Fitting a minibinder to an Imm21 family immunity protein

A tyrosine on a β-strand, side by side with a phenylalanine, is the landmark of this site on the Imm21 family immunity protein from Chitinimonas koreensis. The loops around the aromatic pair carry a methionine, prolines and a mixture of acidic and basic side chains. The binder is a helical protein of 73 residues. All structures and changes in affinity described here are computed, and none has been measured.

Target sequence: MASETVKASDGSAEWIKSGGGPLICMERTLVHQWRGVEGSSTAAALAEGYANDYQMACSVQDYLGVIELDSGNALILGDMPLETRTWHCKDGFFSIVRIFYADPDVDVIQLLEDAGDIDAMDSVESVDVEIKTGELVLFDSAYPGWDMGDMHLFFNIPPGKYTIITKQCEPDDRTSVLIHQFGSPQIVSMATSALPSPLSR

Starting binder sequence: MKIKLKDLAPEVRYAIAEMQWIVKSVDRTEEEHKEFVRKILKELNEKGLSTDEEEEYAYEFMAEYVESYMKQQ

Predicted starting complex, target first:
């Protein structure tokens, strides 16, 4: 239902933060699978005996983790709750930016654009994920997906298989951010299953 | 040896991130924010999660943050 789009109709460029646990990023078509603190409805949460989906999200120790849903995947922005925003770079890449620290009057995105050369920054992690629709939302994993609260961001990226590289970046002596840089998507929407996956053989 | 923000123990860096958000989210006086910051950093030090030098450095950083934020209000 298009009327469920909140005050940011296409994912406005605002900073969000959870109430204490990790943020989750998932395709909008999957949000009804996420029960937050209200229950366990994902196969992994049920199989491992987590009290609820939120407790499963809290188990992710990496900066960015992938959890399997019944019909897709979700990203967990793990470790610590940080102020988070989407960033569509001038070079056409998409990133998620999380602030460790910055002075209150600093435009962090402008600093990153002015610093340039994000590709030269230290890579600390990577994950692979398939994005099928490309319509995504970031929200507090403590909430159920049908009632995700005020701190959420909608955004769109091309569908495909992504490698997401997590980088630490200090654009100046007083600013430290974590960047989840999405690579170029590998296209899967054209029935790429014409050849079986090597793993299925 | 001079401490840099990036070299702080993980729990101290995460506390800084949390305190920055709380300063922006909760309506307090400058003095109340600074007392909150000092309390949190002292608790980390008492748990052995920071050195005395890290605690003092983080307090000075956060005190400057609070002062800058309060000027903008």
């Amino acid at each position: 239902m298009a009327s469920e789009t909140v005050k940011a109709s296409d994912g406005s460029a605002e900073w969000i933060k959870s109430g204490g646990g990790p943020l989750i990023c998932m395709e909008r078509t999957l949000v009804h699978q996420w029960r937050g603190v209200e229950g366990s409805s994902t196969a992994a949460a049920l199989a491992e005996g987590y009290a609820n989906d939120y407790q499963m999200a809290c188990s992710v120790q990496d900066y960015l983790g992938v959890i399997e849903l019944d019909s897709g995947n979700a990203l967990i922005l793990g470790d610590m709750p940080l102020e988070t925003r989407t960033w569509h770079c001038k070079d056409g890449f998409f990133s998620i930016v999380r602030i460790f620290y910055a002075d209150p009057d600093v435009d962090v995105i402008q600093l990153l654009e002015d610093a340039g050369d994000i590709d030269a920054m230290d890579s600390v992690e990577s994950v692979d994920v398939e994005i099928k629709t490309g319509e995504l939302v970031l929200f507090d994993s403590a909430y159920p997906g049908w009632d995700m609260g005020d701190m959420h961001l909608f955004f769109n990226i091309p569908p495909g298989k992504y490698t997401i590289i997590t980088k630490q970046c200090e654009p100046d002596d007083r600013t430290s951010v974590l960047i989840h840089q999405f690579g170029s998507p590998q296209i899967v929407s054209m029935a790429t299953s014409a050849l079986p996956s090597p793993l299925s053989r | 040896m001079k401490i840099k923000l990036k070299d702080l123990a993980p729990e101290v860096r995460y506390a800084i991130a949390e305190m920055q958000w709380i300063v922006k989210s909760v309506d307090r006086t400058e003095e109340e924010h600074k007392e909150f910051v000092r309390k949190i950093l002292k608790e980390l030090n008492e748990k052995g999660l920071s050195t005395d030098e890290e605690e003092e450095y983080a307090y000075e950083f956060m005190a400057e943050y609070v002062e800058s934020y309060m000027k903008q209000q």

Helix 1 of the starting binder lies across the aromatic pair, target Phe100 and Tyr101, and makes polar contacts with target Lys17, Asp79 and Glu83. The loop before it also reaches Tyr101, while helix 3 extends the interface to target Asp103, Pro104 and Arg174. Each mutant is made from the working design, meaning the best design so far, and is compared with it.

The first mutant combines Lys6Phe and Tyr14Lys, and predicted affinity falls. In the working design, binder Lys6 has a backbone hydrogen bond with target Tyr101 and rests against Glu170. Binder Tyr14 hydrogen bonds to target Asp79 and lies against Met80 and Phe100. The mutant cannot be placed reliably on the target, so its contacts are unknown and the loss could come from either replacement.

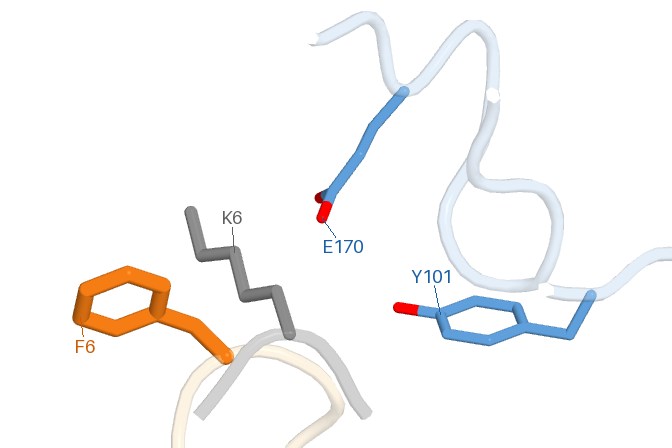
Lys6Phe is overlaid on the working design's pose near target Tyr101 and Glu170, with the old side chain in gray, the new one in orange and target residues in blue. Each close-up shows one of several predicted models, with close polar atoms joined by dashes; only those that persist from model to model count as bonds in the text.

With Tyr14Leu and Gln20Met, predicted affinity stays about level. Leucine has no hydroxyl to offer target Asp79, and binder position 14 ceases to make consistent contact. Binder position 20 leaves target Tyr101 for Met80 and Phe100 as the binder adopts a different pose. Methionine may compensate by covering hydrophobic surface that the tyrosine vacates. Neither replacement is kept.

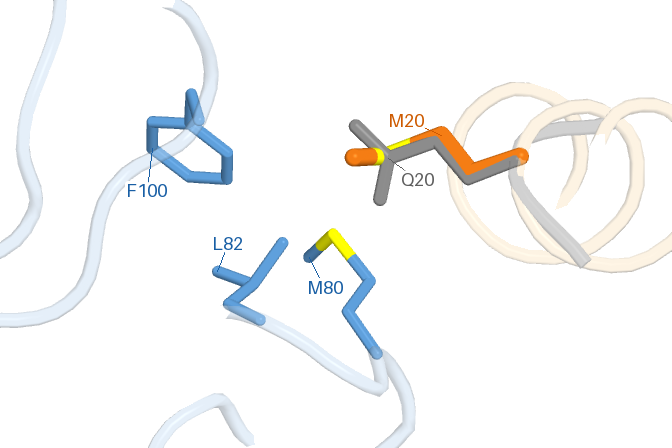
Gln20Met is shown near target Met80, Leu82 and Phe100, with the old binder overlaid on the new pose.

Pairing Ala17Ser with Lys24Leu lowers predicted affinity. Binder Ala17 originally sits against target Phe100, and binder Lys24 forms a salt bridge with target Glu83. Leucine cannot keep that charge pair, which is one plausible cost, but the mutant has no dependable pose in which to check this.

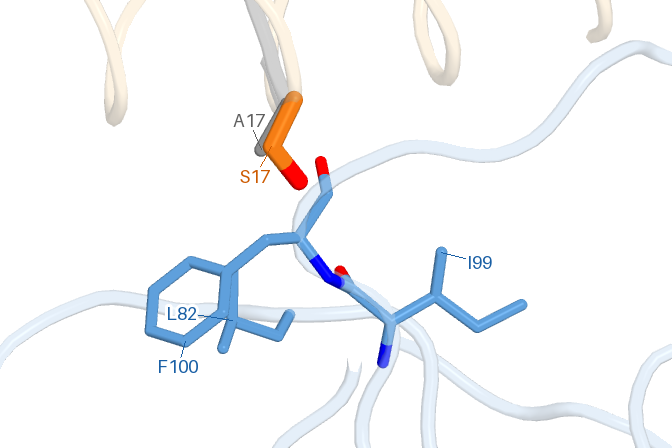
Ala17Ser is overlaid on the working pose beside target Leu82, Ile99 and Phe100.

The next mutant carries Lys6Thr and Tyr14Val, and its predicted affinity falls. Both new side chains are short and branched near the backbone. They probably lack the reach of binder Lys6 toward target Glu170 and of binder Tyr14 toward target Asp79, although the new binding arrangement is too uncertain to show it.

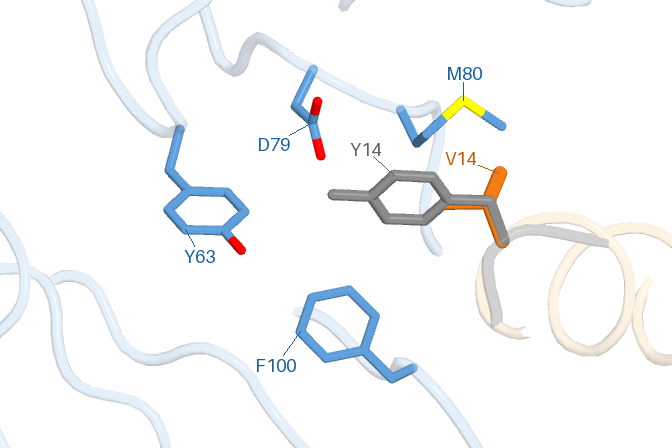
Tyr14Val is overlaid on the working pose near target Asp79, Met80 and Phe100.

When Leu5Phe accompanies Tyr14Ala, predicted affinity also falls. Binder Leu5 normally nestles against target Tyr101 and Arg174. The mutant adds bulk there while removing the ring and hydroxyl of binder Tyr14. No trustworthy pose emerges, and either change could be responsible.

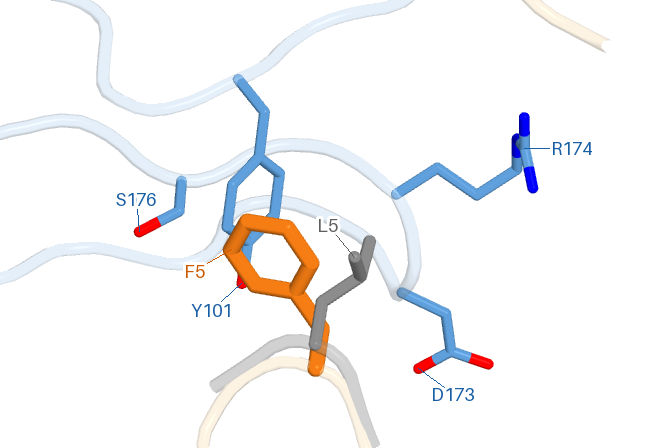
Leu5Phe is overlaid on the working pose beside target Tyr101, Asp173 and Arg174.

Tyr14His together with Ala17Phe brings a fall in predicted affinity. Histidine is shorter than the tyrosine that reaches target Asp79, and phenylalanine puts a whole ring where a methyl group already meets target Phe100. Crowding is a reasonable guess, but the modelled complex is too doubtful to confirm it.

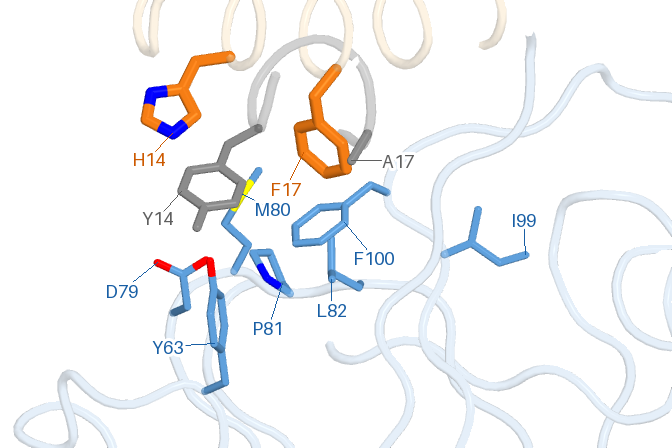
Ala17Phe and Tyr14His are shown with target residues including Asp79, Met80, Leu82 and Phe100.

For Ala17His with Ser68Gly, predicted affinity falls. Histidine may be too large for the alanine's place against target Phe100. Glycine removes the binder side chain that touches target Pro104 and may also loosen helix 3. The binder's placement is again unresolved, leaving both explanations open.

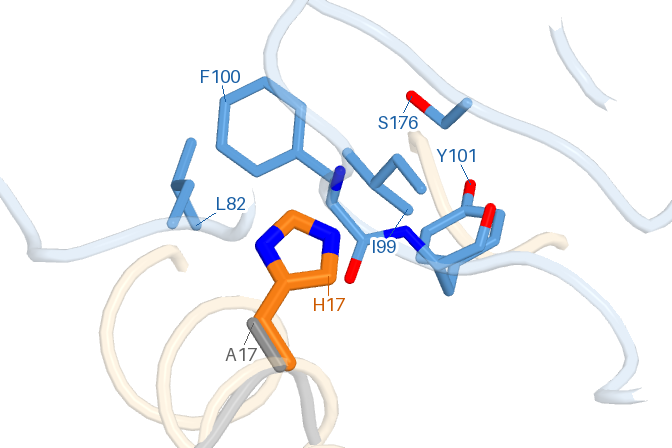
Ala17His is overlaid on the working pose near target Leu82, Phe100 and Tyr101.

Ile16His and Glu18Ile leave predicted affinity essentially unchanged. Binder His16 leans on target Tyr101 as the isoleucine does, whereas binder Ile18 gives up the salt bridge to target Lys17 and only grazes Met80. Elsewhere, binder Arg13 gains a salt bridge with target Glu170, and binder Tyr69 loses touch with target Pro104. Such gains and losses may cancel, and the starting sequence remains the working design.

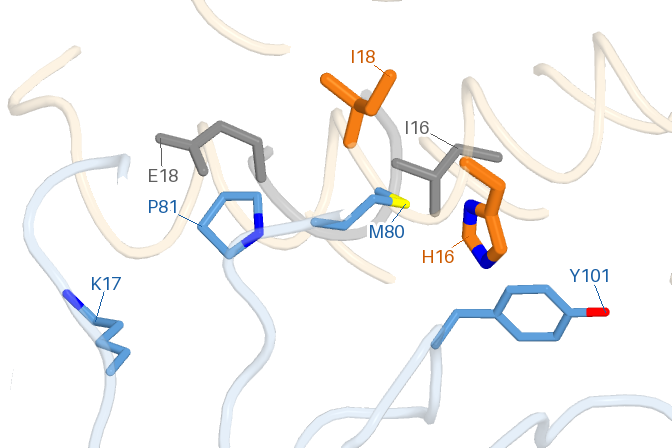
Glu18Ile and Ile16His are shown with target Lys17, Met80, Pro81 and Tyr101.

Leu5Phe on its own makes predicted affinity fall. Here the loss belongs to a single replacement. The space beside target Tyr101 and Arg174 seems to suit leucine better than a larger, rigid ring, though no reliable pose shows why. This also means that the earlier loss with Leu5Phe and Tyr14Ala cannot simply be blamed on the alanine.

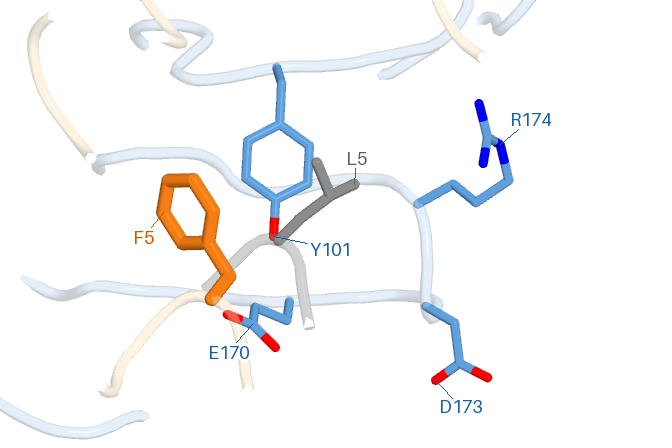
Leu5Phe is shown among target Tyr101, Glu170, Asp173 and Arg174.

With Tyr14Arg on its own, predicted affinity rises sharply. The hydrogen bond to target Asp79 becomes a salt bridge, and the arginine still lies against target Phe100, though no longer against Met80. Binder Arg13 also pairs with target Glu170 and binder Lys4 meets target Asp173, while binder Glu18 loses its bridge to target Lys17 and binder Trp21 shifts its contacts.

Arginine probably suits this spot because its long side chain can pack beside a ring while presenting a flat, charged guanidinium group to the carboxylate. Positive charge did not suffice in the earlier lysine mutant, but Lys6Phe clouds that comparison. Tyr14Arg joins the working design.

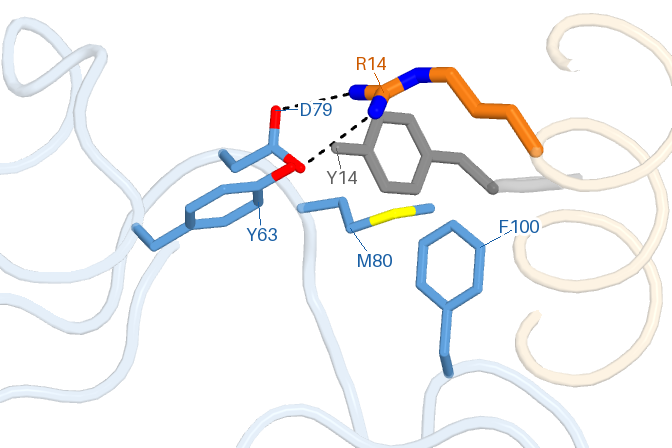
Tyr14Arg is shown with target Tyr63, Asp79, Met80 and Phe100.

Combining Arg14Phe with Ala17Val causes a steep fall in predicted affinity. Binder Phe14 touches target Asp79 and Met80 but cannot form a salt bridge, and the bridge from binder Arg13 to target Glu170 disappears too. Binder Val17 contacts target Met80 as well as Phe100. Hydrophobic contact appears to be a poor substitute for the charge pairs, although valine, which is less at home in a helix than alanine, may share the blame.

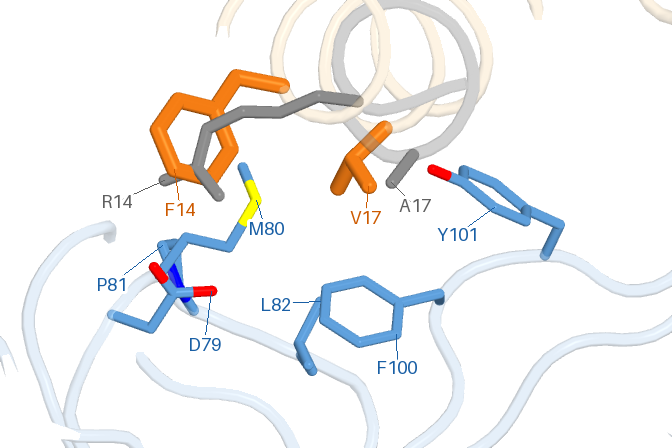
Ala17Val and Arg14Phe are shown with target residues including Asp79, Met80 and Phe100.

The mutant with Ile16Val and Ala17Gly falls far below the working design in predicted affinity. Binder Val16 still meets target Tyr101, but binder Gly17 only brushes target Met80, Phe100 and Tyr101. Losing the alanine methyl plausibly leaves a gap over Phe100 and makes the helix more flexible. A contribution from the smaller valine cannot be excluded.

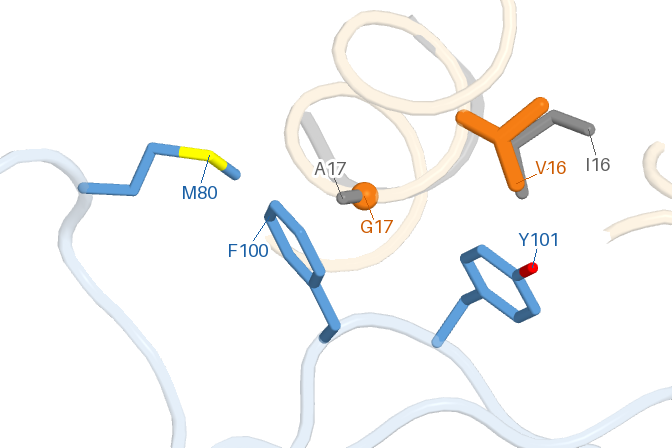
Ala17Gly and Ile16Val are shown beside target Met80, Phe100 and Tyr101.

When Ala17Ser is paired with Glu18Gln, predicted affinity rises. Binder Ser17 keeps the contact with target Phe100, adds one with Met80 and hydrogen bonds to the Phe100 backbone. Binder Gln18 rests on target Met80, as the glutamate does in the working design, but without a negative charge.

Serine seems small enough to fit while satisfying a polar backbone group, and a neutral side chain may sit more comfortably beside methionine. Their separate effects are unknown, and both are carried forward. The same serine appeared in a losing mutant alongside Lys24Leu and before Arg14 was present, so a poor double mutant need not rule out each of its parts.

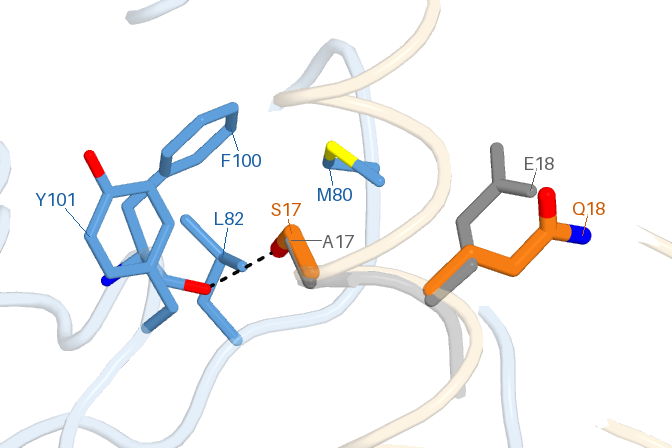
Ala17Ser and Glu18Gln are shown with target Met80, Leu82, Phe100 and Tyr101.

Phe36Tyr and Ser68Lys together raise predicted affinity. Binder Lys68 retains the serine's contact with target Pro104 and reaches Asp103 to form a salt bridge, while binder Gln72 also settles against Pro104. The lysine comes close to the positive charge of target Arg174, apparently at a tolerable cost. Binder position 36, in helix 2, has no lasting contact with the target before or after. The new salt bridge is thus the likelier explanation, but an indirect effect of the tyrosine remains possible. Both replacements enter the working design.

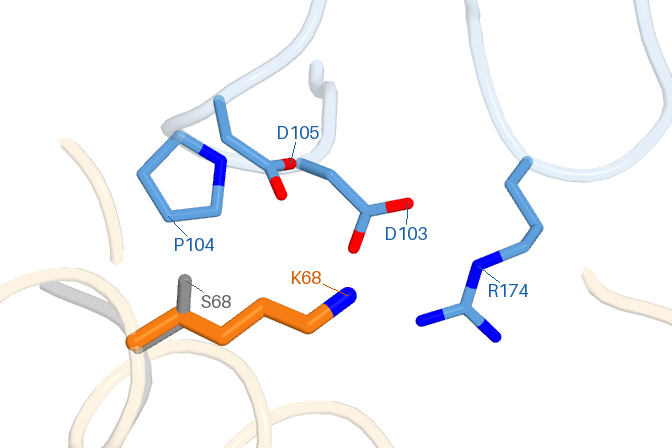
Ser68Lys is shown with target Asp103, Pro104, Asp105 and Arg174.

With Lys24Arg, predicted affinity falls sharply. Binder Arg24 preserves the salt bridge to target Glu83 and even adds a backbone hydrogen bond with target Lys17, so the local contacts do not explain the loss. Farther away, binder Arg13 loses target Tyr101, binder Arg14 moves from target Phe100 to Met80, and binder Trp21 trades target Lys17 for Gly20. The larger charged group may nudge helix 1 out of its favored seat. The working design keeps lysine.

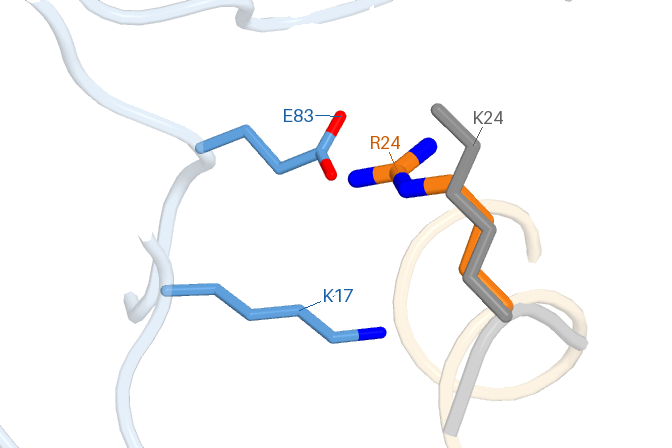
Lys24Arg is shown beside target Lys17 and Glu83.

Tyr65Val lowers predicted affinity. Binder Tyr65 spans target Asp103 and Pro104, whereas valine reaches only the proline. Binder Phe61 and Lys68 gain contacts with target Tyr101 and Asp105, respectively, but binder Arg14 again slips from target Phe100 to Met80. The broad ring probably covers this target loop better and helps steady the whole binder. The tyrosine is retained.

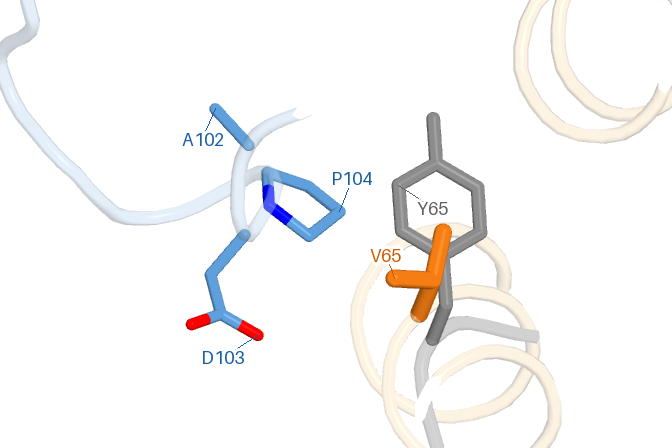
Tyr65Val is shown with target Ala102, Asp103 and Pro104.

The best design overall therefore carries Tyr14Arg, Ala17Ser, Glu18Gln, Phe36Tyr and Ser68Lys. Its predicted affinity is far above that of the starting binder, and its interface is modelled with confidence.

Final binder sequence: MKIKLKDLAPEVRRAISQMQWIVKSVDRTEEEHKEYVRKILKELNEKGLSTDEEEEYAYEFMAEYVEKYMKQQ

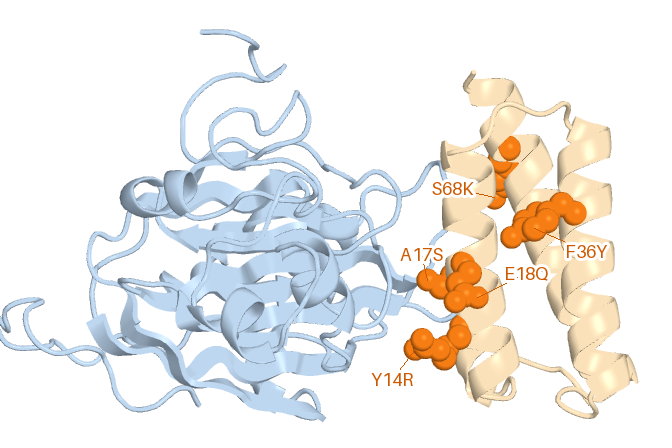
The final complex is shown with the target in pale blue, the binder in pale orange and the side chains that differ from the start as orange spheres.

The predictions favor a binder that covers target Phe100 and Tyr101 closely and meets the surrounding acids with positive side chains. On helix 1, this means arginine at binder position 14 for target Asp79 and lysine at position 24 for target Glu83. Between them, binder position 17 does best with a small side chain, particularly a serine that bonds to the target backbone, accompanied by glutamine at position 18 against target Met80. Binder Leu5, Arg13, Ile16 and Gln20 surround target Tyr101, and binder Trp21, never varied, covers the neighboring loops. On helix 3, the favored arrangement has tyrosine at position 65 over target Asp103 and Pro104, lysine at position 68 paired with Asp103, and the original glutamate at position 64 paired with target Arg174.

The clearest replacements to avoid, each predicted to weaken binding on its own, are Leu5Phe, Lys24Arg and Tyr65Val. Evidence from double mutants also argues against glycine or bulky side chains at binder position 17, and against giving up the salt bridges at positions 14 and 24. At this site, the predictions reward the shape and reach of a side chain as well as its charge.